# Mutating a nanobody against CheW

An arginine, long and positively charged, projects from a strand of CheW, a chemotaxis protein from Catenovulum agarivorans. CheW is the target here, and the binder is a nanobody modelled against that strand and its neighbours.

Target sequence: MNKWVAFLINDTRYCCNIQQIKEVIPYSACNPFPGSNEYAEGILNIRGEIITIISGEKLLCDKNITQQNNILIIENDRQERIGLTVDKVDRIVEFDPAEIDTGVDTTSPNTTWVIGTINDANDLTVVVDFADLAAQQSSEVE

Starting nanobody: QVQLQESGGGLVQAGGSLRLSCAASGSNFSNDSMGWYRQAPGKQREFVAISLGDATLYAGSVKGRFTISRDNAKNTVYLQMNSLEPEDTAVYYCNVVLNYRDYWGQGTQVTVSA

Modelled complex:
């Protein structure tokens, strides 16, 4: 599917394939989890499931200055889940993965999860994939 | 000039249903993301649902109860709201994004009584 969910973190637009996003929930303060990595805010119990909540601003922007209003519940194809805090959900956009420019510089200080960028009508969007992040967090919690 | 007009709000008892409509004019929006947001008094505007073509994304609090749909021939987006709860009480706003600009309707009040 060539559809992507665009969202904002610290005035930067990101997008992720819609197949990885299960739902959007309002931000809730997390229960801290000892030994968590520097990007994790903690855990939440969502309908009986314990989900690690990752700060999108810390992960992608290396900042902690913007109020985060939403959490994206992200799931890879092995049904491993995380929550990612974002400022807001923006829209659904459509583009072919072949249109992604894999060689451009971004404003993100952490490019581990970045696939590349898409330039649509002079507006730059950073394309991200969180499948491996979801796998890593599930392994660490287990 | 893009204009959005919501309708279908009102007072309903808990467990009831409403169907919101948003008629768009000034452009053809069949290839643009359209959505619904809501704002309860004293709270921030909250995401409810968005769609583009067959793709949809819902807020967790409404998933399974609300359905977003579109009629491209009428340039209209709908929100079918079932199993309404008092916490669904809010002004509901239609949104479309065109040329990276957000356009909003005036809102329609939904009030769910116990």
């Amino acid at each position: 599917m060539n559809k992507w969910v665009a969202f904002l973190i610290n005035d930067t637009r990101y997008c992720c394939n819609i197949q990885q996003i299960k739902e959007v929930i309002p931000y809730s303060a997390c229960n801290p989890f000892p030994g968590s990595n520097e990007y994790a805010e903690g855990i939440l119990n969502i309908r009986g499931e314990i989900i690690t909540i990752i700060s999108g601003e810390k992960l992608l922007c290396d900042k902690n200055i913007t109020q985060q209003n939403n959490i994206l519940i992200i799931e890879n194809d092995r049904q491993e889940r995380i929550g990612l805090t974002v400022d807001k959900v923006d829209r659904i956009v459509e583009f072919d993965p072949a249109e992604i420019d894999t060689g451009v510089d971004t404003t993100s200080p952490n490019t581990t999860w970045v696939i590349g960028t898409i330039n649509d009508a002079n507006d730059l969007t950073v394309v991200v994939d969180f499948a491996d992040l979801a796998a890593q967090q599930s392994s660490e919690v287990e | 000039q893009v204009q959005l007009q919501e309708s279908g709000g009102g007072l309903v008892q808990a467990g009831g249903s409403l169907r919101l409509s948003c008629a768009a004019s000034g452009s053809n929006f069949s290839n643009d993301s359209m959505g619904w947001y809501r704002q309860a008094p004293g709270k921030q505007r909250e995401f409810v649902a968005i769609s583009l073509g067959d793709a949809t994304l819902y807020a967790g609090s409404v998933k399974g109860r609300f359905t977003i749909s579109r009629d491209n021939a009428k340039n209209t987006v709908y929100l079918q709201m079932n199993s309404l709860e008092p916490e669904d009480t809010a002004v509901y706003y239609c949104n479309v994004v065109l040329n990276y600009r957000d356009y909003w309707g005036q809102g329609t009040q939904v009030t769910v009584s116990a």

Every structure and binding outcome here is computed rather than measured. Residues are numbered sequentially along each chain, not by an antibody scheme. All mutations are in the binder, and each variant is made from the running best, which changes only when a variant outranks it.

## Alanine 55 to valine and alanine 59 to threonine

Q: In CDR2, Ala55 rests on target Lys3 and Ala59 grazes target Val24. What happens when both gain branched side chains?

A: Predicted affinity is far lower than for the starting design, and the model finds no reliable pose. Crowding is possible, but neither mutation can be singled out.

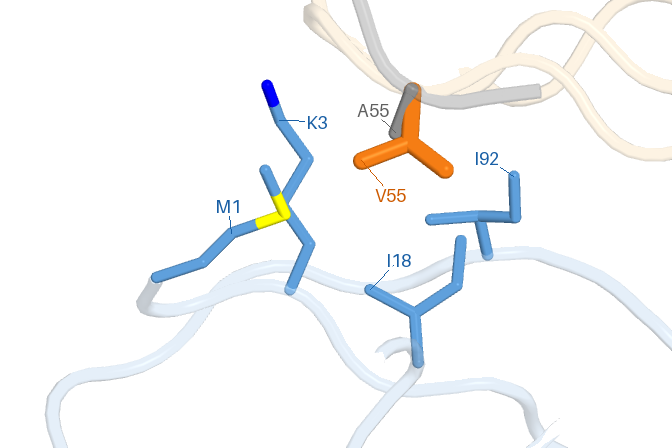
Alanine 55 to valine on the earlier pose near target Lys3, Ile18 and Ile92, with the old side chain gray, the new one orange and target residues blue. Only one of the repeated predictions is pictured each time, with dashes for its possible hydrogen bonds; the description keeps to bonds found in a majority of the models.

## Tyrosine 100 to leucine

Q: Tyr100 in CDR3 hydrogen-bonds to target Asp120 and lies against both it and Ala121. How does leucine compare?

A: The variant ranks far lower and cannot be placed with confidence. Leucine has no polar group, which suggests that this patch needs more than hydrophobic contact.

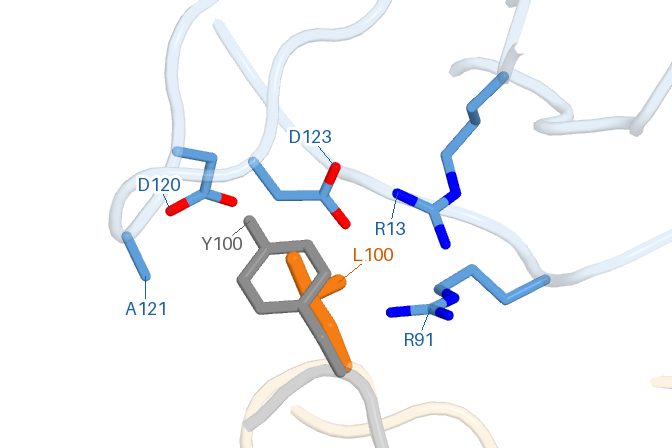
Tyrosine 100 to leucine on the earlier pose, with target Arg13, Arg91, Asp120 and Ala121.

## Leucine 52 to phenylalanine and glycine 53 to lysine

Q: In CDR2, Leu52 contacts target Lys3, Ile92 and Val93, while Gly53 only brushes Lys3. What do an aromatic ring and a positive charge bring?

A: They bring a predicted gain, and this variant becomes the running best. Phe52 lies against target Lys3, Ile92 and Glu94, while Lys53 contacts Lys3 and forms a salt bridge with Glu94. Elsewhere, binder Asp54 and Asp102 gain salt bridges to target Lys3 and Lys88 respectively, and binder Tyr100 reaches target Arg91. Better charge pairing may explain the gain, though the two mutations' shares cannot be separated.

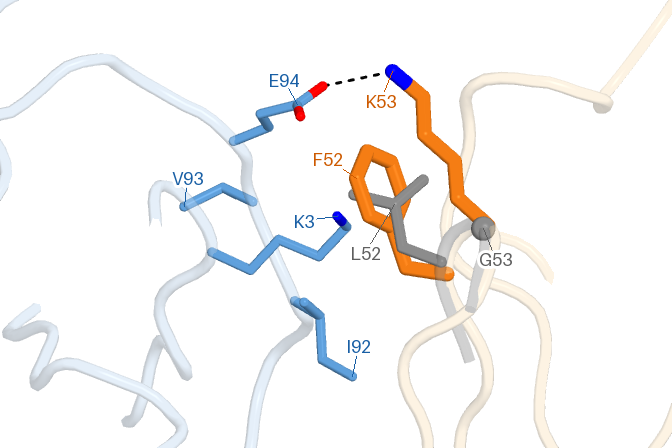
Leucine 52 to phenylalanine and glycine 53 to lysine, with target Lys3, Ile92, Val93 and Glu94.

## Lysine 53 to threonine

Q: Lys53 leans on target Lys3 and pairs with target Glu94. What follows from a short, neutral side chain?

A: The variant is predicted to bind much more weakly. Its pose changes, and Thr53 holds no lasting contact, probably because it lacks the reach and charge to engage Glu94.

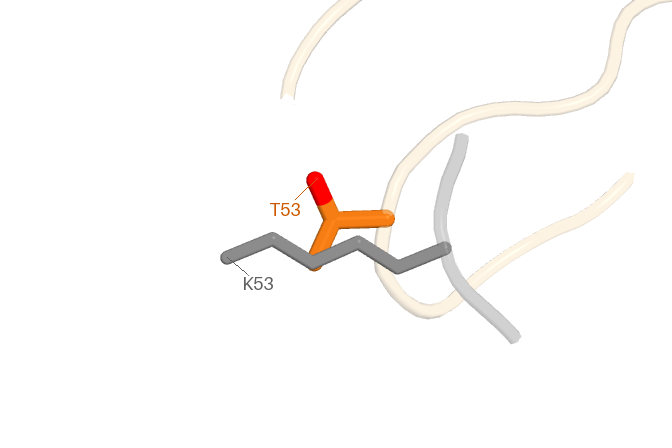
Lysine 53 to threonine, with the old binder laid onto the new pose and no target residue near enough to draw.

## Serine 33 to proline

Q: Ser33 in CDR1 touches target Arg91 and hydrogen-bonds to the backbone of target Ile92. How does proline fare?

A: Binding is far less likely, by the model, and no clear pose emerges. Proline cannot donate a hydrogen bond, and its ring may also distort the loop.

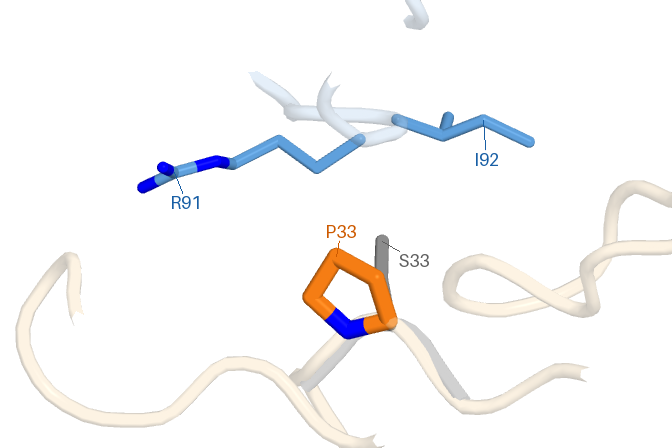
Serine 33 to proline on the earlier pose, beside target Arg91 and Ile92.

## Aspartate 54 to glutamate

Q: Asp54 in CDR2 forms a salt bridge with target Lys3. What if the same charge sits one carbon farther out?

A: The predicted loss is large. Glu54 keeps no consistent contact with the target, so the bridge seems to depend on side-chain length as well as charge.

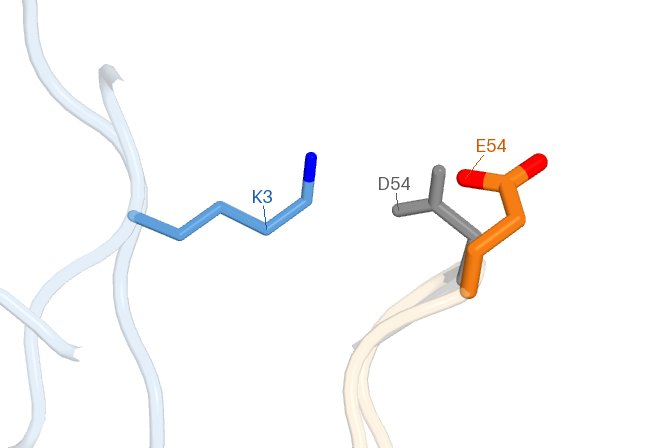
Aspartate 54 to glutamate, with target Lys3.

## Lysine 53 to histidine

Q: Lys53 contacts target Lys3 and bridges to target Glu94. How does histidine's ring do in its place?

A: Predicted affinity is much lower. His53 only skims those two residues. Being shorter and mostly uncharged at neutral pH, histidine is probably a poor partner for Glu94.

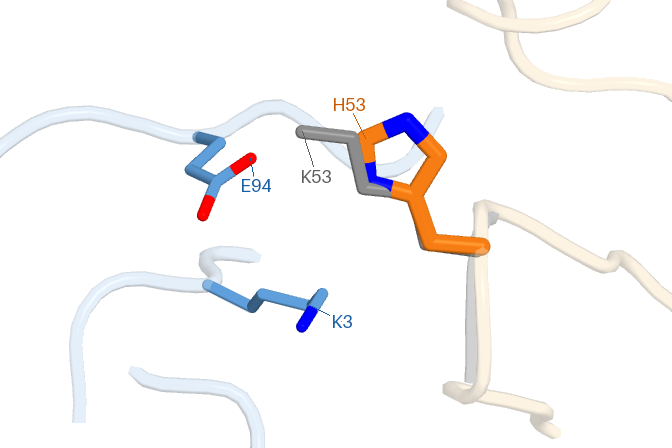
Lysine 53 to histidine, with target Lys3 and Glu94.

## Serine 33 to alanine and valine 97 to tryptophan

Q: Ser33 bonds to the backbone of target Ile92, and both it and Val97 in CDR3 touch target Arg91. What if one shrinks and the other grows?

A: The variant ranks far lower, with no dependable pose. The missing hydroxyl, the bulk of tryptophan beside Arg91, or both could be responsible.

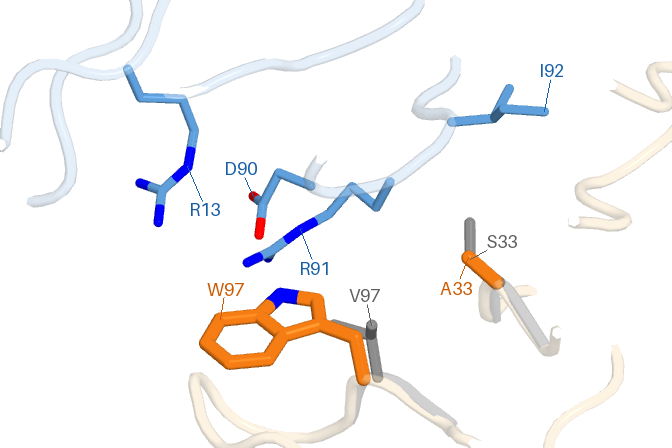
Serine 33 to alanine and valine 97 to tryptophan on the earlier pose, with target Arg13, Asp90, Arg91 and Ile92.

## Lysine 53 to valine and aspartate 54 to glutamate

Q: Lys53 pairs with target Glu94, and Asp54 with target Lys3. What comes of changing them together?

A: A large predicted loss follows, and the binder's placement is uncertain. Both salt bridges are plausibly lost, but Glu54 is already costly alone, so valine's share is unknown.

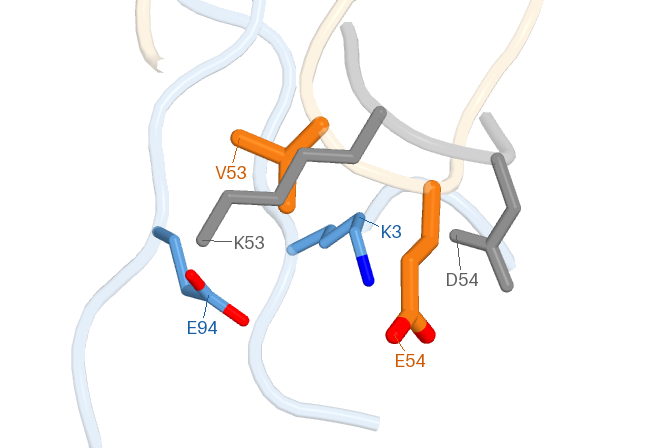
Lysine 53 to valine and aspartate 54 to glutamate on the earlier pose, with target Lys3 and Glu94.

## Aspartate 102 to asparagine

Q: Asp102 in CDR3 bridges to target Lys88 but also sits near the like charge of target Asp90. How does a neutral amide change the balance?

A: The variant is predicted to bind more weakly. Asn102 loses the bridge and merely grazes Asp90, suggesting that the attraction is worth more than relief from the repulsion.

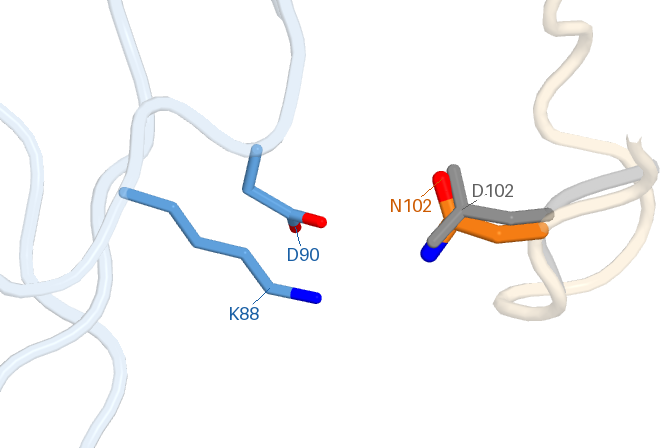
Aspartate 102 to asparagine, with target Lys88 and Asp90.

## Tyrosine 100 to glutamate

Q: Tyr100 now rests against target Arg91, Asp120 and Asp123, with a hydrogen bond to Asp120. What does a negative charge do here?

A: Predicted affinity is higher, and Glu100 joins the running best. It forms salt bridges with target Arg13 and Arg91, which presumably outweigh the nearby like charges of target Asp90 and Asp123. Binder Asp102 also no longer sits close to Asp90. Leucine offers neither these bridges nor tyrosine's hydrogen bond, which fits its low rank.

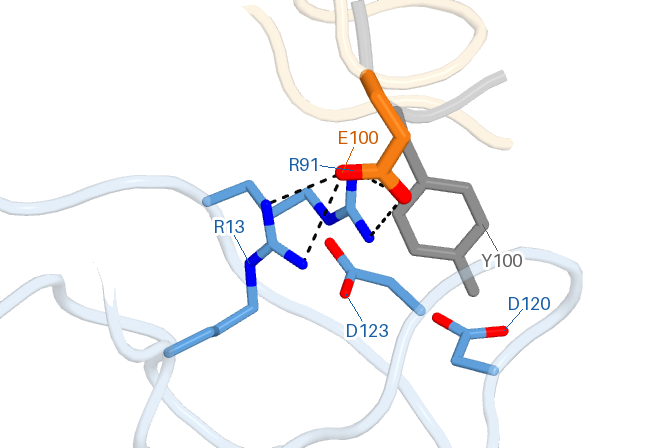
Tyrosine 100 to glutamate, with target Arg13, Arg91, Asp120 and Asp123.

## Serine 33 to threonine

Q: Ser33 still touches target Arg91 and bonds to the backbone of target Ile92. What is the effect of an added methyl group?

A: The variant ranks higher and becomes the running best. Thr33 makes the same contacts, so these do not explain the gain. Its branch may help hold the hydroxyl in position.

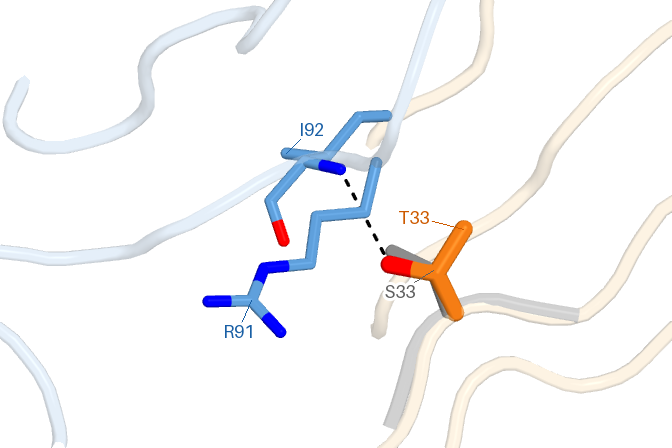
Serine 33 to threonine, with target Arg91 and Ile92.

## Threonine 33 to aspartate and isoleucine 50 to glutamine

Q: Thr33 contacts target Arg91 and the Ile92 backbone, and Ile50 in CDR2 presses on the same two residues. How does a more polar pair behave?

A: By the model, it is much less likely to bind, and no convincing pose appears. Aspartate lacks the hydroxyl and glutamine may weaken hydrophobic packing, so either could be the cause.

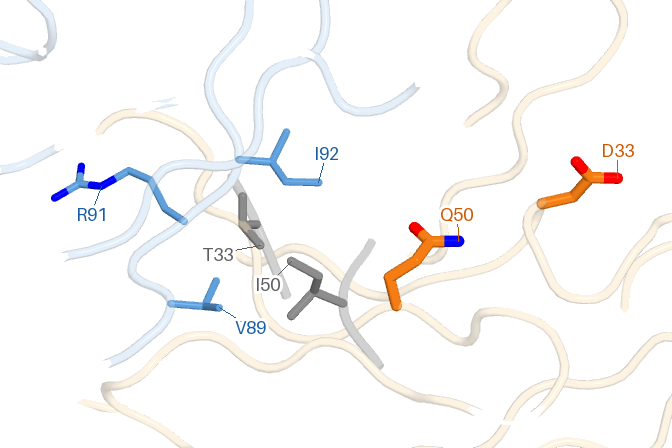
Threonine 33 to aspartate and isoleucine 50 to glutamine, with target Val89, Arg91 and Ile92.

## Alanine 55 to glycine

Q: Ala55 now nestles against target Lys3 and Ile92. What happens without its methyl group?

A: Predicted affinity is far lower, with no reliable pose. Glycine may both leave a gap and loosen the loop carrying binder Lys53 and Asp54.

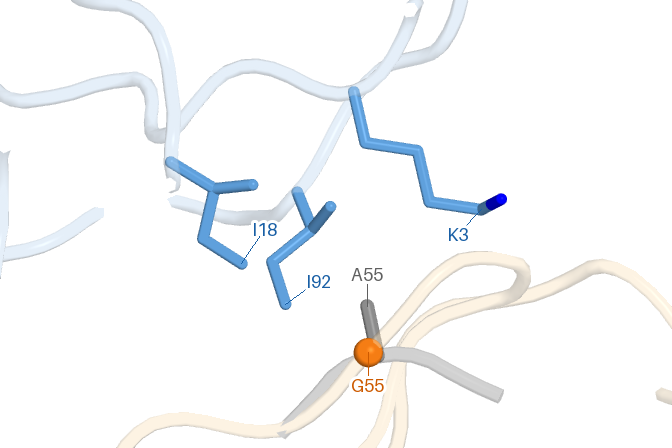
Alanine 55 to glycine on the earlier pose, with target Lys3, Ile18 and Ile92.

## Threonine 33 to alanine

Q: Thr33 lies against target Arg91 and hydrogen-bonds to the backbone of target Ile92. How does alanine fare as the sole mutation?

A: The predicted loss is large, and the model cannot settle on a pose. Serine and threonine share a hydroxyl that alanine, proline and aspartate lack, pointing to that hydrogen bond as an anchor.

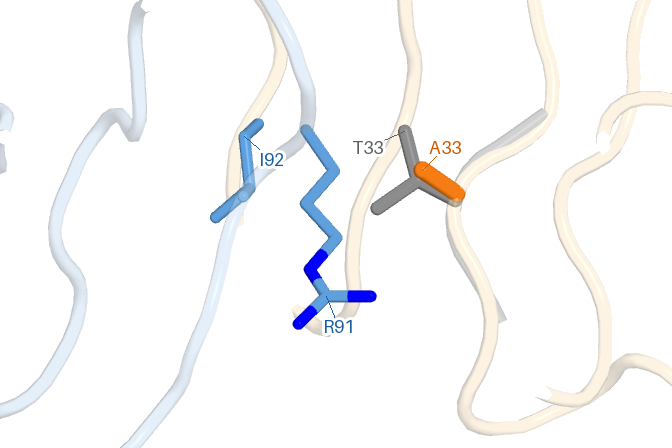
Threonine 33 to alanine on the earlier pose, with target Arg91 and Ile92.

## Leucine 57 to arginine

Q: Leu57 in CDR2 sits among target Val5, Ile21, Glu23 and Val24. What does a long, positive side chain do there?

A: The variant is predicted to bind far more weakly. It takes a different pose, with Arg57 touching target Ile50 and Val141 and hydrogen-bonding to target Thr52. The original, largely hydrophobic patch probably accommodates a charge poorly, despite Glu23.

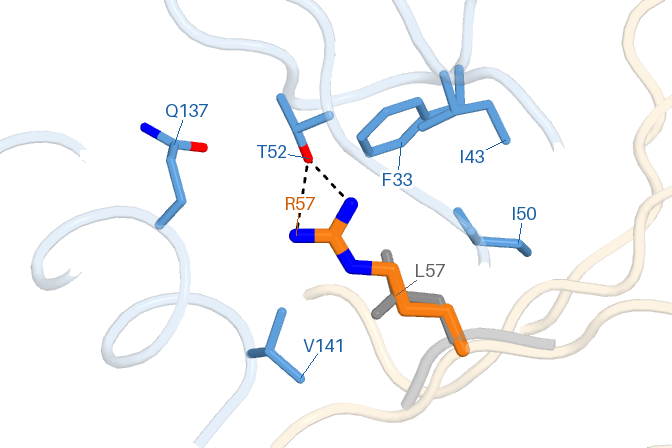
Leucine 57 to arginine, with the old binder laid onto the new pose near target Ile50, Thr52 and Val141.

## Alanine 55 to glutamate and glutamate 100 to arginine

Q: Ala55 touches target Lys3 and Ile92, while Glu100 bridges to target Arg13 and Arg91 near Asp123. What if one gains a charge and the other reverses its own?

A: This variant ranks far lower. Neither new residue keeps a stable contact, and binder Tyr58 and Lys63 lose their hydrogen bonds to target Val24 and Lys22. Repulsion between arginines and crowding at position 55 are both plausible, but cannot be told apart.

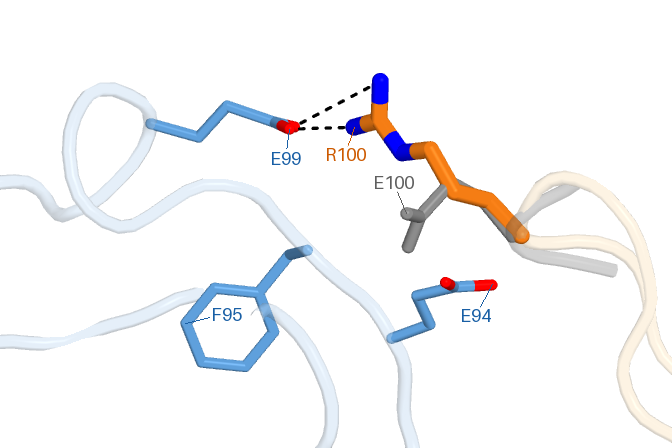
Glutamate 100 to arginine, with the old binder laid onto the new pose near target Glu94, Phe95 and Glu99.

## What the predictions favor against CheW

The overall best design ranks far higher than the start. It carries serine 33 to threonine, leucine 52 to phenylalanine, glycine 53 to lysine and tyrosine 100 to glutamate.

Final sequence: QVQLQESGGGLVQAGGSLRLSCAASGSNFSNDTMGWYRQAPGKQREFVAISFKDATLYAGSVKGRFTISRDNAKNTVYLQMNSLEPEDTAVYYCNVVLNERDYWGQGTQVTVSA

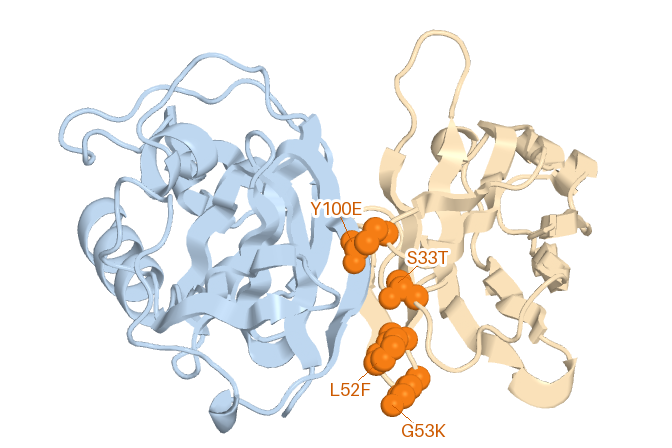
The final complex, with the target pale blue, the binder pale orange and the side chains that differ from the start as orange spheres.

The predictions favor a binder that surrounds target Arg91 with Thr33, Ile50, Val97 and Glu100. Position 33 does best with a small hydroxyl side chain that can bond to the target's Ile92 backbone, threonine ahead of serine. Matched charges flank this centre: binder Glu100 meets target Arg13 and Arg91, while binder Lys53, Asp54 and Asp102 meet target Glu94, Lys3 and Lys88 respectively.

Nonpolar packing comes from binder Phe52 and the small Ala55 against target Lys3 and Ile92, and from binder Phe47 and Leu57 around target Val24. Binder Tyr58, Gly60 and Lys63 hydrogen-bond to the target backbone, although these three and Phe47 are untested by mutation.

The predictions disfavor removing the hydroxyl at binder position 33, shortening Lys53, lengthening Asp54 or neutralizing Asp102. They also argue against glycine at 55, arginine at 57 and leucine at 100. Larger residues at 55 and 97, glutamine at 50 and arginine at 100 call for caution, though the evidence against them comes only from paired mutations.